# Designing a nanobody against thioredoxin-dependent peroxiredoxin

Target, thioredoxin-dependent peroxiredoxin: MSVAEGAPAPDFSLPASGGRQVSLTAMKGRPFVLYFYPKADTSGCTKEACDFQEALPALAATGLEVIGVSPDPMKPIEKFAEKYGLTFPLASDAEKQAAEAYGTWVEKSMYGRTYMGMERSTFLIDREGKVARIWRKVKVPGHAKAVMDAAKALG

Starting nanobody, numbered sequentially: QVQLQESGGGLVQAGGSLRLSCAASGIISKINIMAWYRQTPGKQRERIAIIRSAGHTKYVDSVKGRFTISRDDAKNTMYLQMNSLIPEDTAVYYCNLFNFRGDDVNEFWGRGTQVTVSS

Predicted structure:
């Protein structure tokens, strides 16, 4: 799959927390952050989600929305949202449709073994549905702030 | 480790007010999320209020407008101001927090404090 800054974002349509459905089509006209994380309710993924939650008022002031995506089924995702008071959509990509389209379902190596997993990544998507910025192999400390700063530069 | 100590509970007449405090001590890095839960006999604990490090709050509908959660980060202390109390608010109130240490997220609970609202 080929995803590039300045190019149209790949399509997606996914169920999300709070009984919502999220899709690229529904987001047209509104800029948004689409971030991918490996697994709900793990320490790094929790910190990342909480960092975005803390940033929501500032992101909303720029008209920006946040969507998180993981390979978890919806039930663990709903529990994750409730446990940490997360109010933005957390989408389930159990079939890896979005992950494959965005190139975030990657081969990983651990202890001499390889396996497939979701790479922590973030895509800033403008109101026309084009990819404005890509972060791959994200390190959680400082990331939500970096995304917020990039979003302000859009506007 | 982190220890939580609630105070301020007790007996109060309907229509009255109480202020609960939760003081955190021990090895504290960054308290991101603090919350108050309550539990009545035979029911599961219910989170009634949450406050984040940036000061953002959320409440369940049953306490919205009557209860106010706040925090004093300099003292590592959280408060719950409870106004217009009704007998249905009778419960054990627990404080809860998440302490973030690098990428580690650790959850802690207080022992609870009884609030009894008589009519």
């Amino acid at each position: 799959m080929s995803v590039a800054e300045g190019a149209p974002a790949p399509d997606f349509s996914l169920p999300a927390s709070g009984g919502r459905q999220v899709s690229l089509t529904a987001m047209k006209g509104r800029p948004f952050v689409l971030y991918f994380y490996p697994k709900a309710d793990t320490s790094g993924c929790t910190k990342e989600a909480c960092d975005f939650q803390e940033a929501l008022p500032a992101l909303a002031a720029t008209g920006l929305e946040v969507i998180g995506v993981s390979p978890d089924p919806m039930k663990p995702i709903e529990k994750f949202a409730e446990k940490y008071g997360l109010t933005f959509p957390l989408a389930s990509d159990a079939e890896k449709q979005a992950a494959e389209a965005y190139g975030t379902w990657v081969e990983k190596s651990m202890y001499g073994r390889t396996y497939m997993g979701m790479e922590r990544s973030t895509f800033l998507i403008d109101r026309e549905g084009k990819v404005a910025r890509i972060w791959r192999k994200v390190k959680v400390p400082g990331h939500a702030k970096a995304v917020m700063d990039a979003a302000k530069a859009l506007g | 480790q982190v220890q939580l100590q609630e105070s301020g509970g007790g007996l109060v007449q309907a229509g009255g007010s109480l202020r609960l405090s939760c003081a955190a001590s021990g090895i504290i890095s960054k308290i991101n999320i603090m919350a108050w839960y309550r539990q009545t006999p035979g029911k599961q604990r219910e989170r009634i209020a949450i406050i984040r490090s940036a000061g953002h709050t959320k409440y369940v509908d049953s306490v919205k407008g009557r209860f106010t959660i706040s925090r004093d980060d300099a003292k590592n202390t959280m408060y719950l101001q409870m106004n217009s109390l009704i007998p249905e608010d009778t419960a054990v109130y627990y404080c809860n927090l998440f302490n973030f240490r690098g990428d580690d997220v650790n959850e802690f609970w207080g022992r609870g404090t009884q609030v009894t609202v008589s009519s």

All structures and outcomes here are computed predictions; binding has not been measured.

## CDR2 and CDR3 along the target helices

Problem: The starting nanobody is the first parent, kept until a mutant outranks it. What does R52Y+V105F, in CDR2 and CDR3, do?

Solution: Predicted binding is greatly reduced. The parent's Arg52 lies against target Gln53 and Glu54 and hydrogen-bonds to the backbone of Tyr84 and Gly85, while its Val105 meets target Ser43 and Thr46. The mutant cannot be placed reliably, so its contacts are unknown.

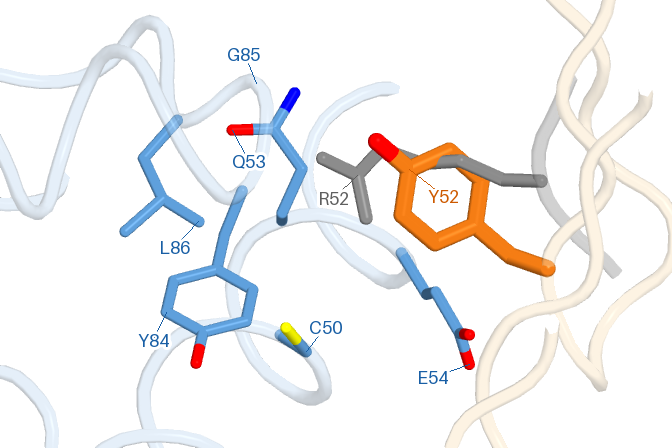
R52Y near target Gln53, Glu54 and Tyr84, with the old side chain gray, the new one orange and target residues blue. The close-ups each come from a single predicted structure, whose polar contacts are dashed; a bond that most other predictions lack is treated as absent in the text.

Problem: How does A54V+F98L, in the same loops, fare?

Solution: It ranks far worse, with no dependable binding geometry. Binder Ala54 originally bonds to target Glu54 through its backbone, and Phe98 rests on target Lys83 and Tyr84. Valine's branching or the missing ring could be responsible.

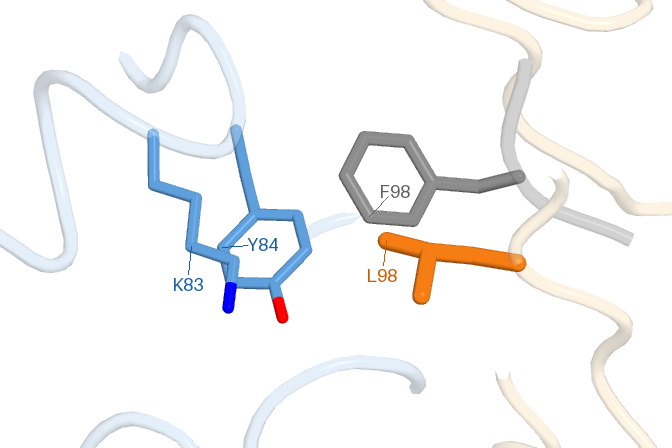
F98L beside target Lys83 and Tyr84.

Problem: What follows from S53N+D104S, polar replacements in CDR2 and CDR3?

Solution: Predicted binding is reduced, and the docking is uncertain. In the parent, Ser53 hydrogen-bonds to target Glu54 through backbone and side chain, whereas Asp104 only grazes target Ser43. Neither replacement can be singled out.

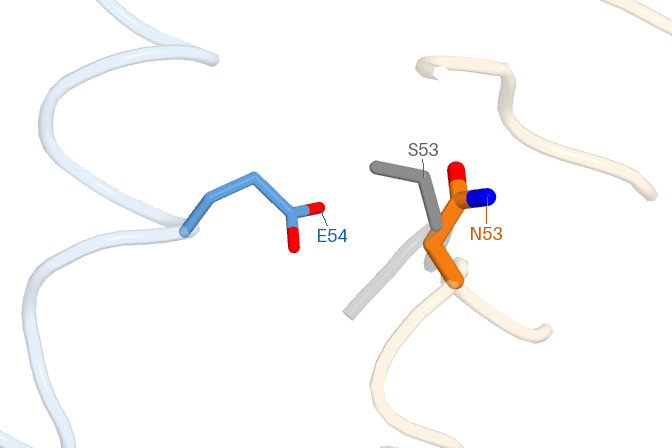
S53N beside target Glu54.

Problem: How does R52Y+A54P+F98R+G102Q, spanning both loops, compare?

Solution: This mutant ranks far worse and finds no convincing fit. Proline lacks the backbone NH that binder Ala54 can offer target Glu54, and Arg98 would bring positive charge near target Lys83. Either may hurt, as may replacing binder Arg52 or Gly102, which brushes target Lys47.

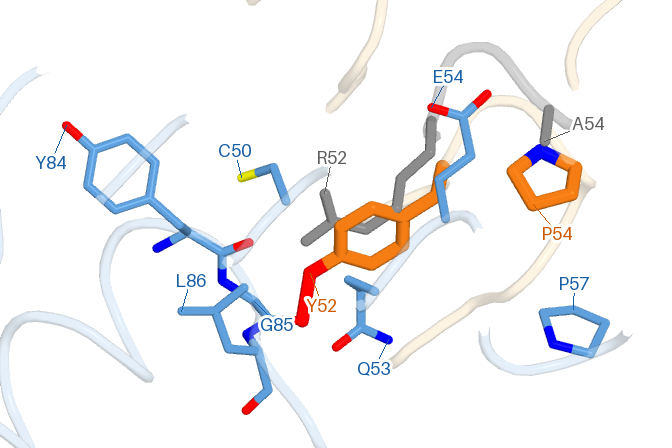
R52Y+A54P near target Gln53, Glu54 and Pro57.

Problem: What happens with the smaller side chains of H56G+F98I, in CDR2 and CDR3?

Solution: Predicted binding is sharply reduced. The replacements remove the rings that binder His56 sets against target Pro57 and binder Phe98 against target Lys83 and Tyr84. Lost packing is plausible, but no reliable complex confirms it.

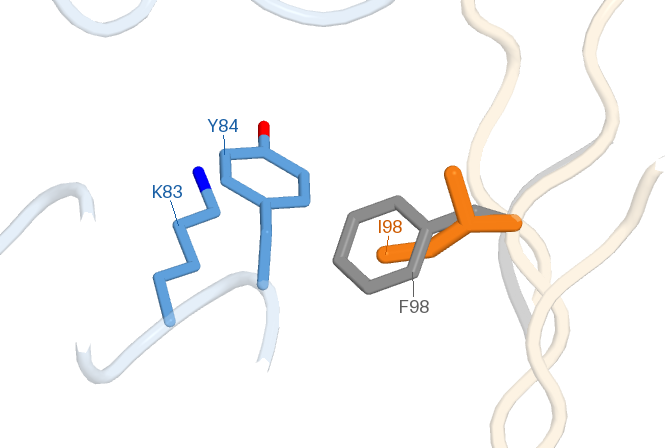
F98I beside target Lys83 and Tyr84.

Problem: Where does K58Y+F100Y+G102A+V105W, mostly in CDR3, rank?

Solution: Far worse than the parent, with no settled placement. The parent's Lys58 contacts target Thr87, and its Phe100 covers target Lys47 and Cys50. An added hydroxyl there, or bulky tryptophan beside target Ser43 and Thr46, might fit poorly.

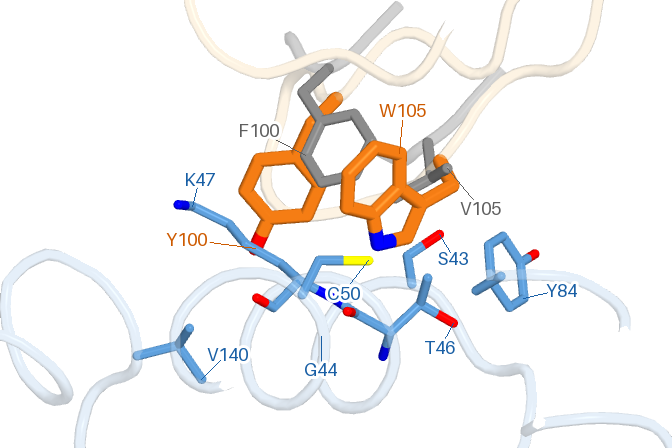
F100Y+V105W, overlaid on the parent's pose, near target Ser43, Thr46, Lys47 and Cys50.

## The loops around target Lys47, Glu54 and Tyr84

Problem: What is the effect of adding aromatics to CDR1 and CDR3 with I33Y+D104F?

Solution: Predicted binding is much reduced. Binder Ile33 normally sits against target Tyr84, where tyrosine may be too large, while D104F removes a charge at the interface's edge. The mutant's position is too uncertain to separate these explanations.

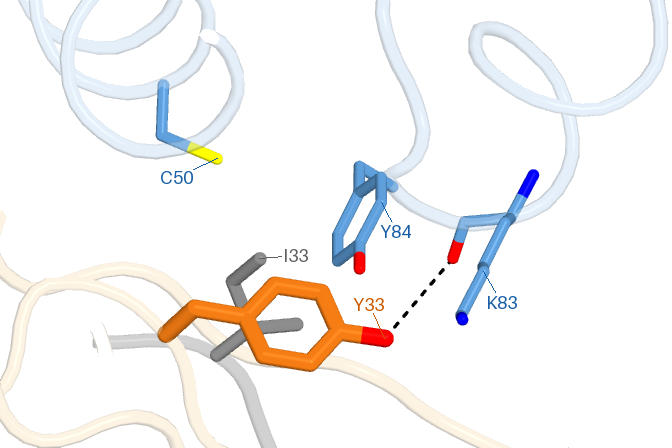
I33Y near target Cys50, Lys83 and Tyr84.

Problem: What does S53Y+K58N, within CDR2, do?

Solution: It ranks far better and becomes the parent. Binder Tyr53 keeps the backbone hydrogen bond to target Glu54 but loses serine's side-chain bond. Binder Asn58 leaves target Thr87, and framework Arg47 loses its salt bridge to target Glu82. These losses do not explain the gain.

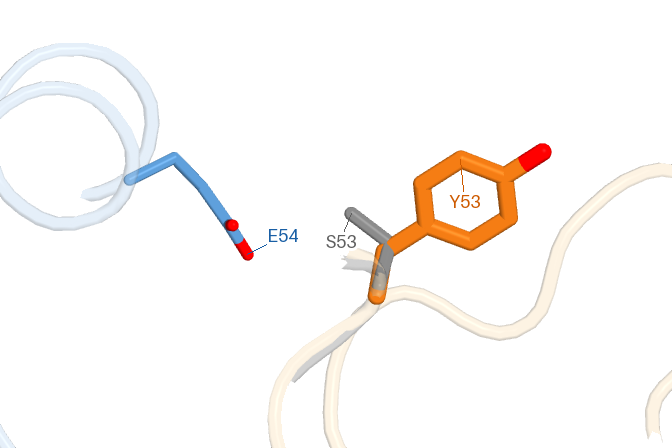
S53Y beside target Glu54.

Problem: How does I31D+V105M, in CDR1 and CDR3, affect this parent?

Solution: Predicted binding is greatly reduced. Binder Asp31 forms a salt bridge with target Lys47 where isoleucine has no lasting contact, and Met105 reaches beyond target Thr46 to Ser43 and Tyr84. Binder Phe100 loses target Cys50, but the contacts offer no clear reason for so large a drop.

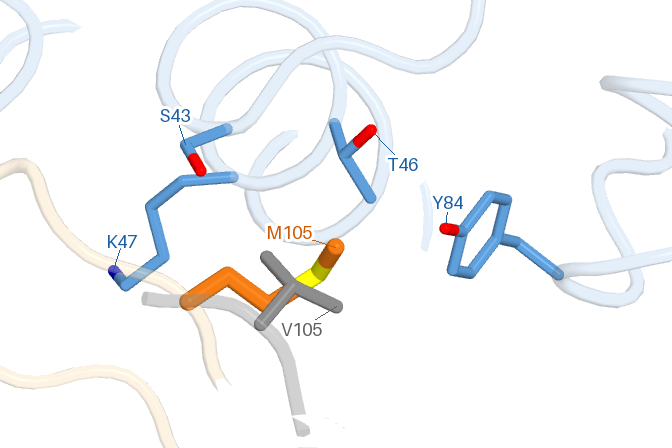
V105M near target Ser43, Thr46 and Tyr84.

Problem: What comes of R52L+A54G+H56T+V105M, mainly in CDR2?

Solution: Predicted binding is improved, making this the parent. Binder Leu52 gives up arginine's bonds to the target backbone and its salt bridge with target Glu54, but packs against target Cys50 as well as Gln53 and Glu54. Binder Gly54 retains its backbone bond, Thr56 contacts target Glu54 instead of Pro57, and Met105 adds target Ser43.

Binder Ile31 and Tyr53 now engage target Lys47, and Ile50 meets target Tyr84, although binder Phe100 again loses target Cys50. Smaller side chains may together let CDR2 settle against the helix.

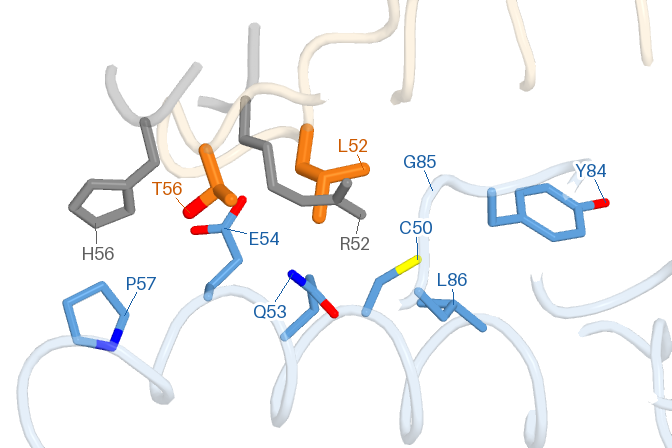
R52L+H56T near target Cys50, Gln53, Glu54 and Pro57.

Problem: How does I31D+F98I, in CDR1 and CDR3, rank?

Solution: It ranks better and is carried forward. Binder Asp31 keeps isoleucine's packing against target Lys47 and adds a salt bridge. Binder Ile98 holds target Tyr84 but releases Lys83, which pairs with binder Glu107, and the backbone of binder Gly55 bonds to target Glu54. The charge pairs may help. Both replacements also occur in mutants that rank far worse, so their value probably depends on the surrounding sequence.

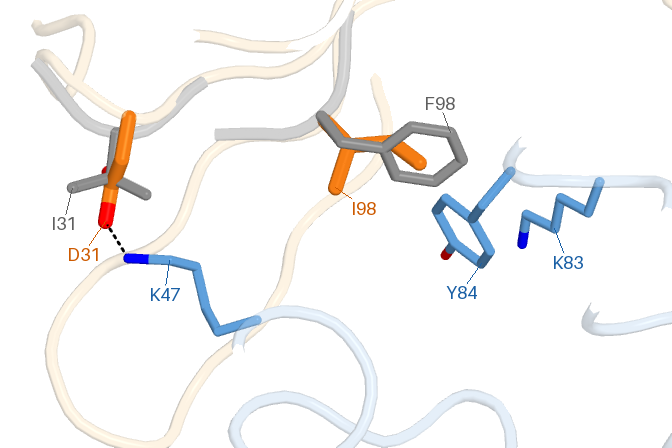
I31D+F98I near target Lys47, Lys83 and Tyr84.

## Binder positions 50 to 55 and CDR3

Problem: What does Y53P+M105N do to CDR2 and CDR3?

Solution: Predicted binding is reduced. The parent's Tyr53 lies on target Lys47 and Cys50 and hydrogen-bonds with Lys47, Asp51 and Glu54, while its Met105 spans target Thr42, Ser43 and Thr46. Both new residues hardly reach the target, and binder Phe100 loses target Lys47. New contacts from binder Thr56 and Asp103 apparently cannot compensate.

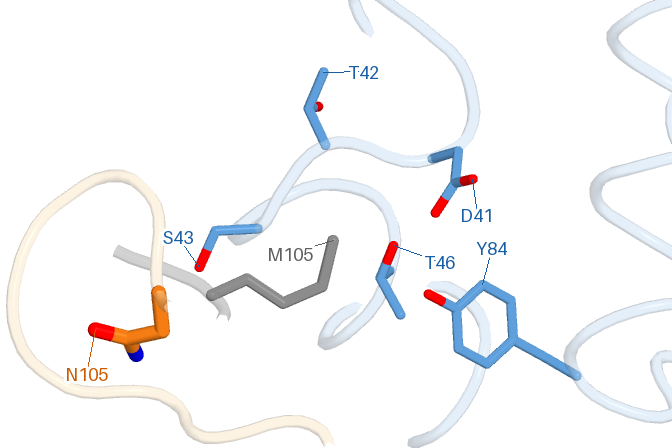
M105N near target Thr42, Ser43 and Thr46.

Problem: How does I50Y+L52N, in CDR2, compare with the parent?

Solution: It ranks far worse and yields no trustworthy complex. Binder Ile50 ordinarily touches target Tyr84, and Leu52 lies along target Cys50, Gln53 and Glu54. Tyrosine may crowd the first site, and polar asparagine may pack poorly at the second.

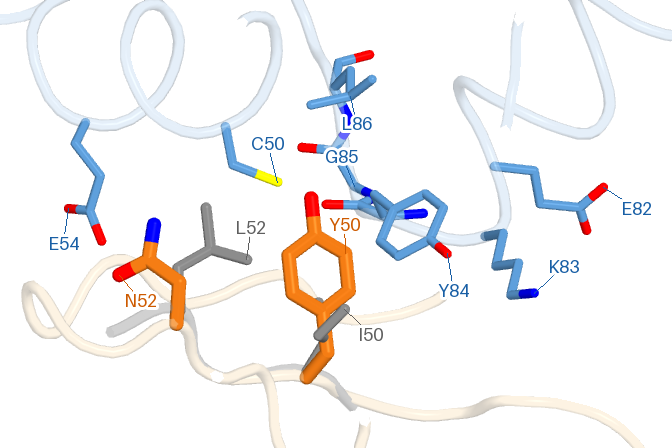
I50Y+L52N, overlaid on the parent's pose, near target Cys50, Glu54 and Tyr84.

Problem: What results from the neighboring CDR2 replacements Y53H+G54F?

Solution: The mutant ranks worse. Binder His53 merely skims target Glu54, and Asp31 loses its packing against target Lys47. Binder Phe54 keeps the backbone bond and adds packing with target Glu54, which suggests that losing tyrosine's network is the greater cost.

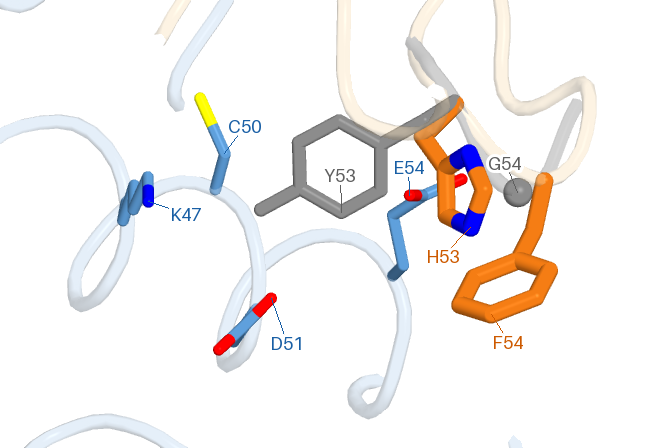
Y53H+G54F near target Lys47, Cys50, Asp51 and Glu54.

Problem: How does L52M+G54S+G55S+G102A, which replaces glycines in CDR2 and CDR3, fare?

Solution: Predicted binding is strongly reduced. Binder Met52 and Ser54 preserve their predecessors' contacts, and Tyr53 and Met105 each gain one. However, binder positions 55 and 56 lose their backbone bonds to target Glu54, and Tyr53 loses its bond to the backbone of target Lys47. Glycine may permit a loop shape that serine resists.

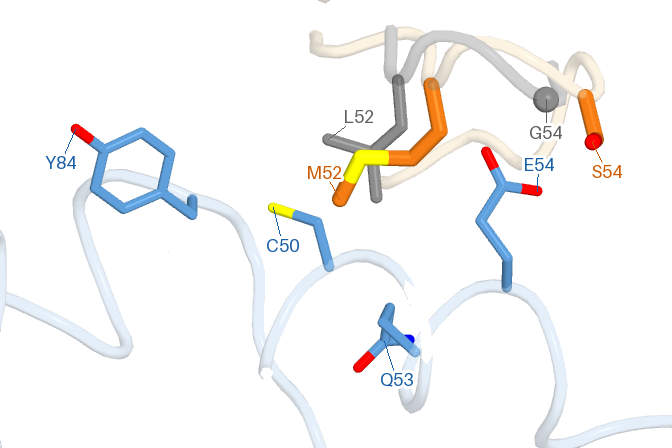
L52M+G54S near target Cys50, Gln53 and Glu54.

Problem: Where does Y53L+G54A+I98Q+F100L, across the same loops, rank?

Solution: It ranks far worse, and its placement is unresolved. Binder Leu53 cannot make tyrosine's side-chain hydrogen bonds, Gln98 would put a polar group against target Tyr84, and Leu100 lacks the ring that covers target Ser43, Thr46 and Lys47. Any of these, or the loss of binder Gly54, could contribute.

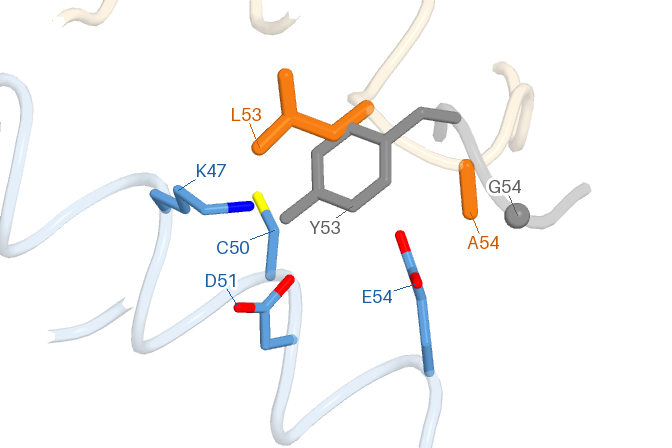
Y53L+G54A near target Lys47, Cys50, Asp51 and Glu54.

## The whole interface

The best design, I31D+R52L+S53Y+A54G+H56T+K58N+F98I+V105M, ranks far better than the start and has a confidently predicted interface.

Final sequence: QVQLQESGGGLVQAGGSLRLSCAASGIISKDNIMAWYRQTPGKQRERIAIILYGGTTNYVDSVKGRFTISRDDAKNTMYLQMNSLIPEDTAVYYCNLINFRGDDMNEFWGRGTQVTVSS

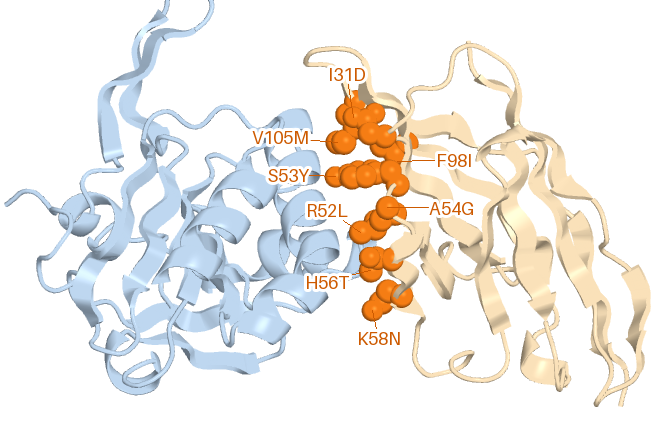
The final complex, with the target pale blue, the binder pale orange and side chains that differ from the start as orange spheres.

The predictions favor a CDR2 fitted to the target helix from Lys47 to Glu54. Binder Leu52 supplies nonpolar packing, Tyr53 combines a ring with a hydrogen-bonding hydroxyl, and Gly54, Gly55 and Thr56 present their backbones to target Glu54.

They also favor aliphatic binder Ile33, Ile50 and Ile98 around target Tyr84, with aromatic Phe100 and long, flexible Met105 over target Ser43 and Thr46. Acidic binder Asp31 and Glu107 pair with target Lys47 and Lys83, respectively, while framework Arg47 bonds to the backbone of target Glu82 and Lys83.

Predicted binding is reduced in mutants that replace binder Tyr53, give side chains to the CDR2 glycines, put tyrosine at 33 or 50, or place aromatics or asparagine at 105. Every mutant combines replacements, so these preferences describe combinations, and none is established for a single residue alone.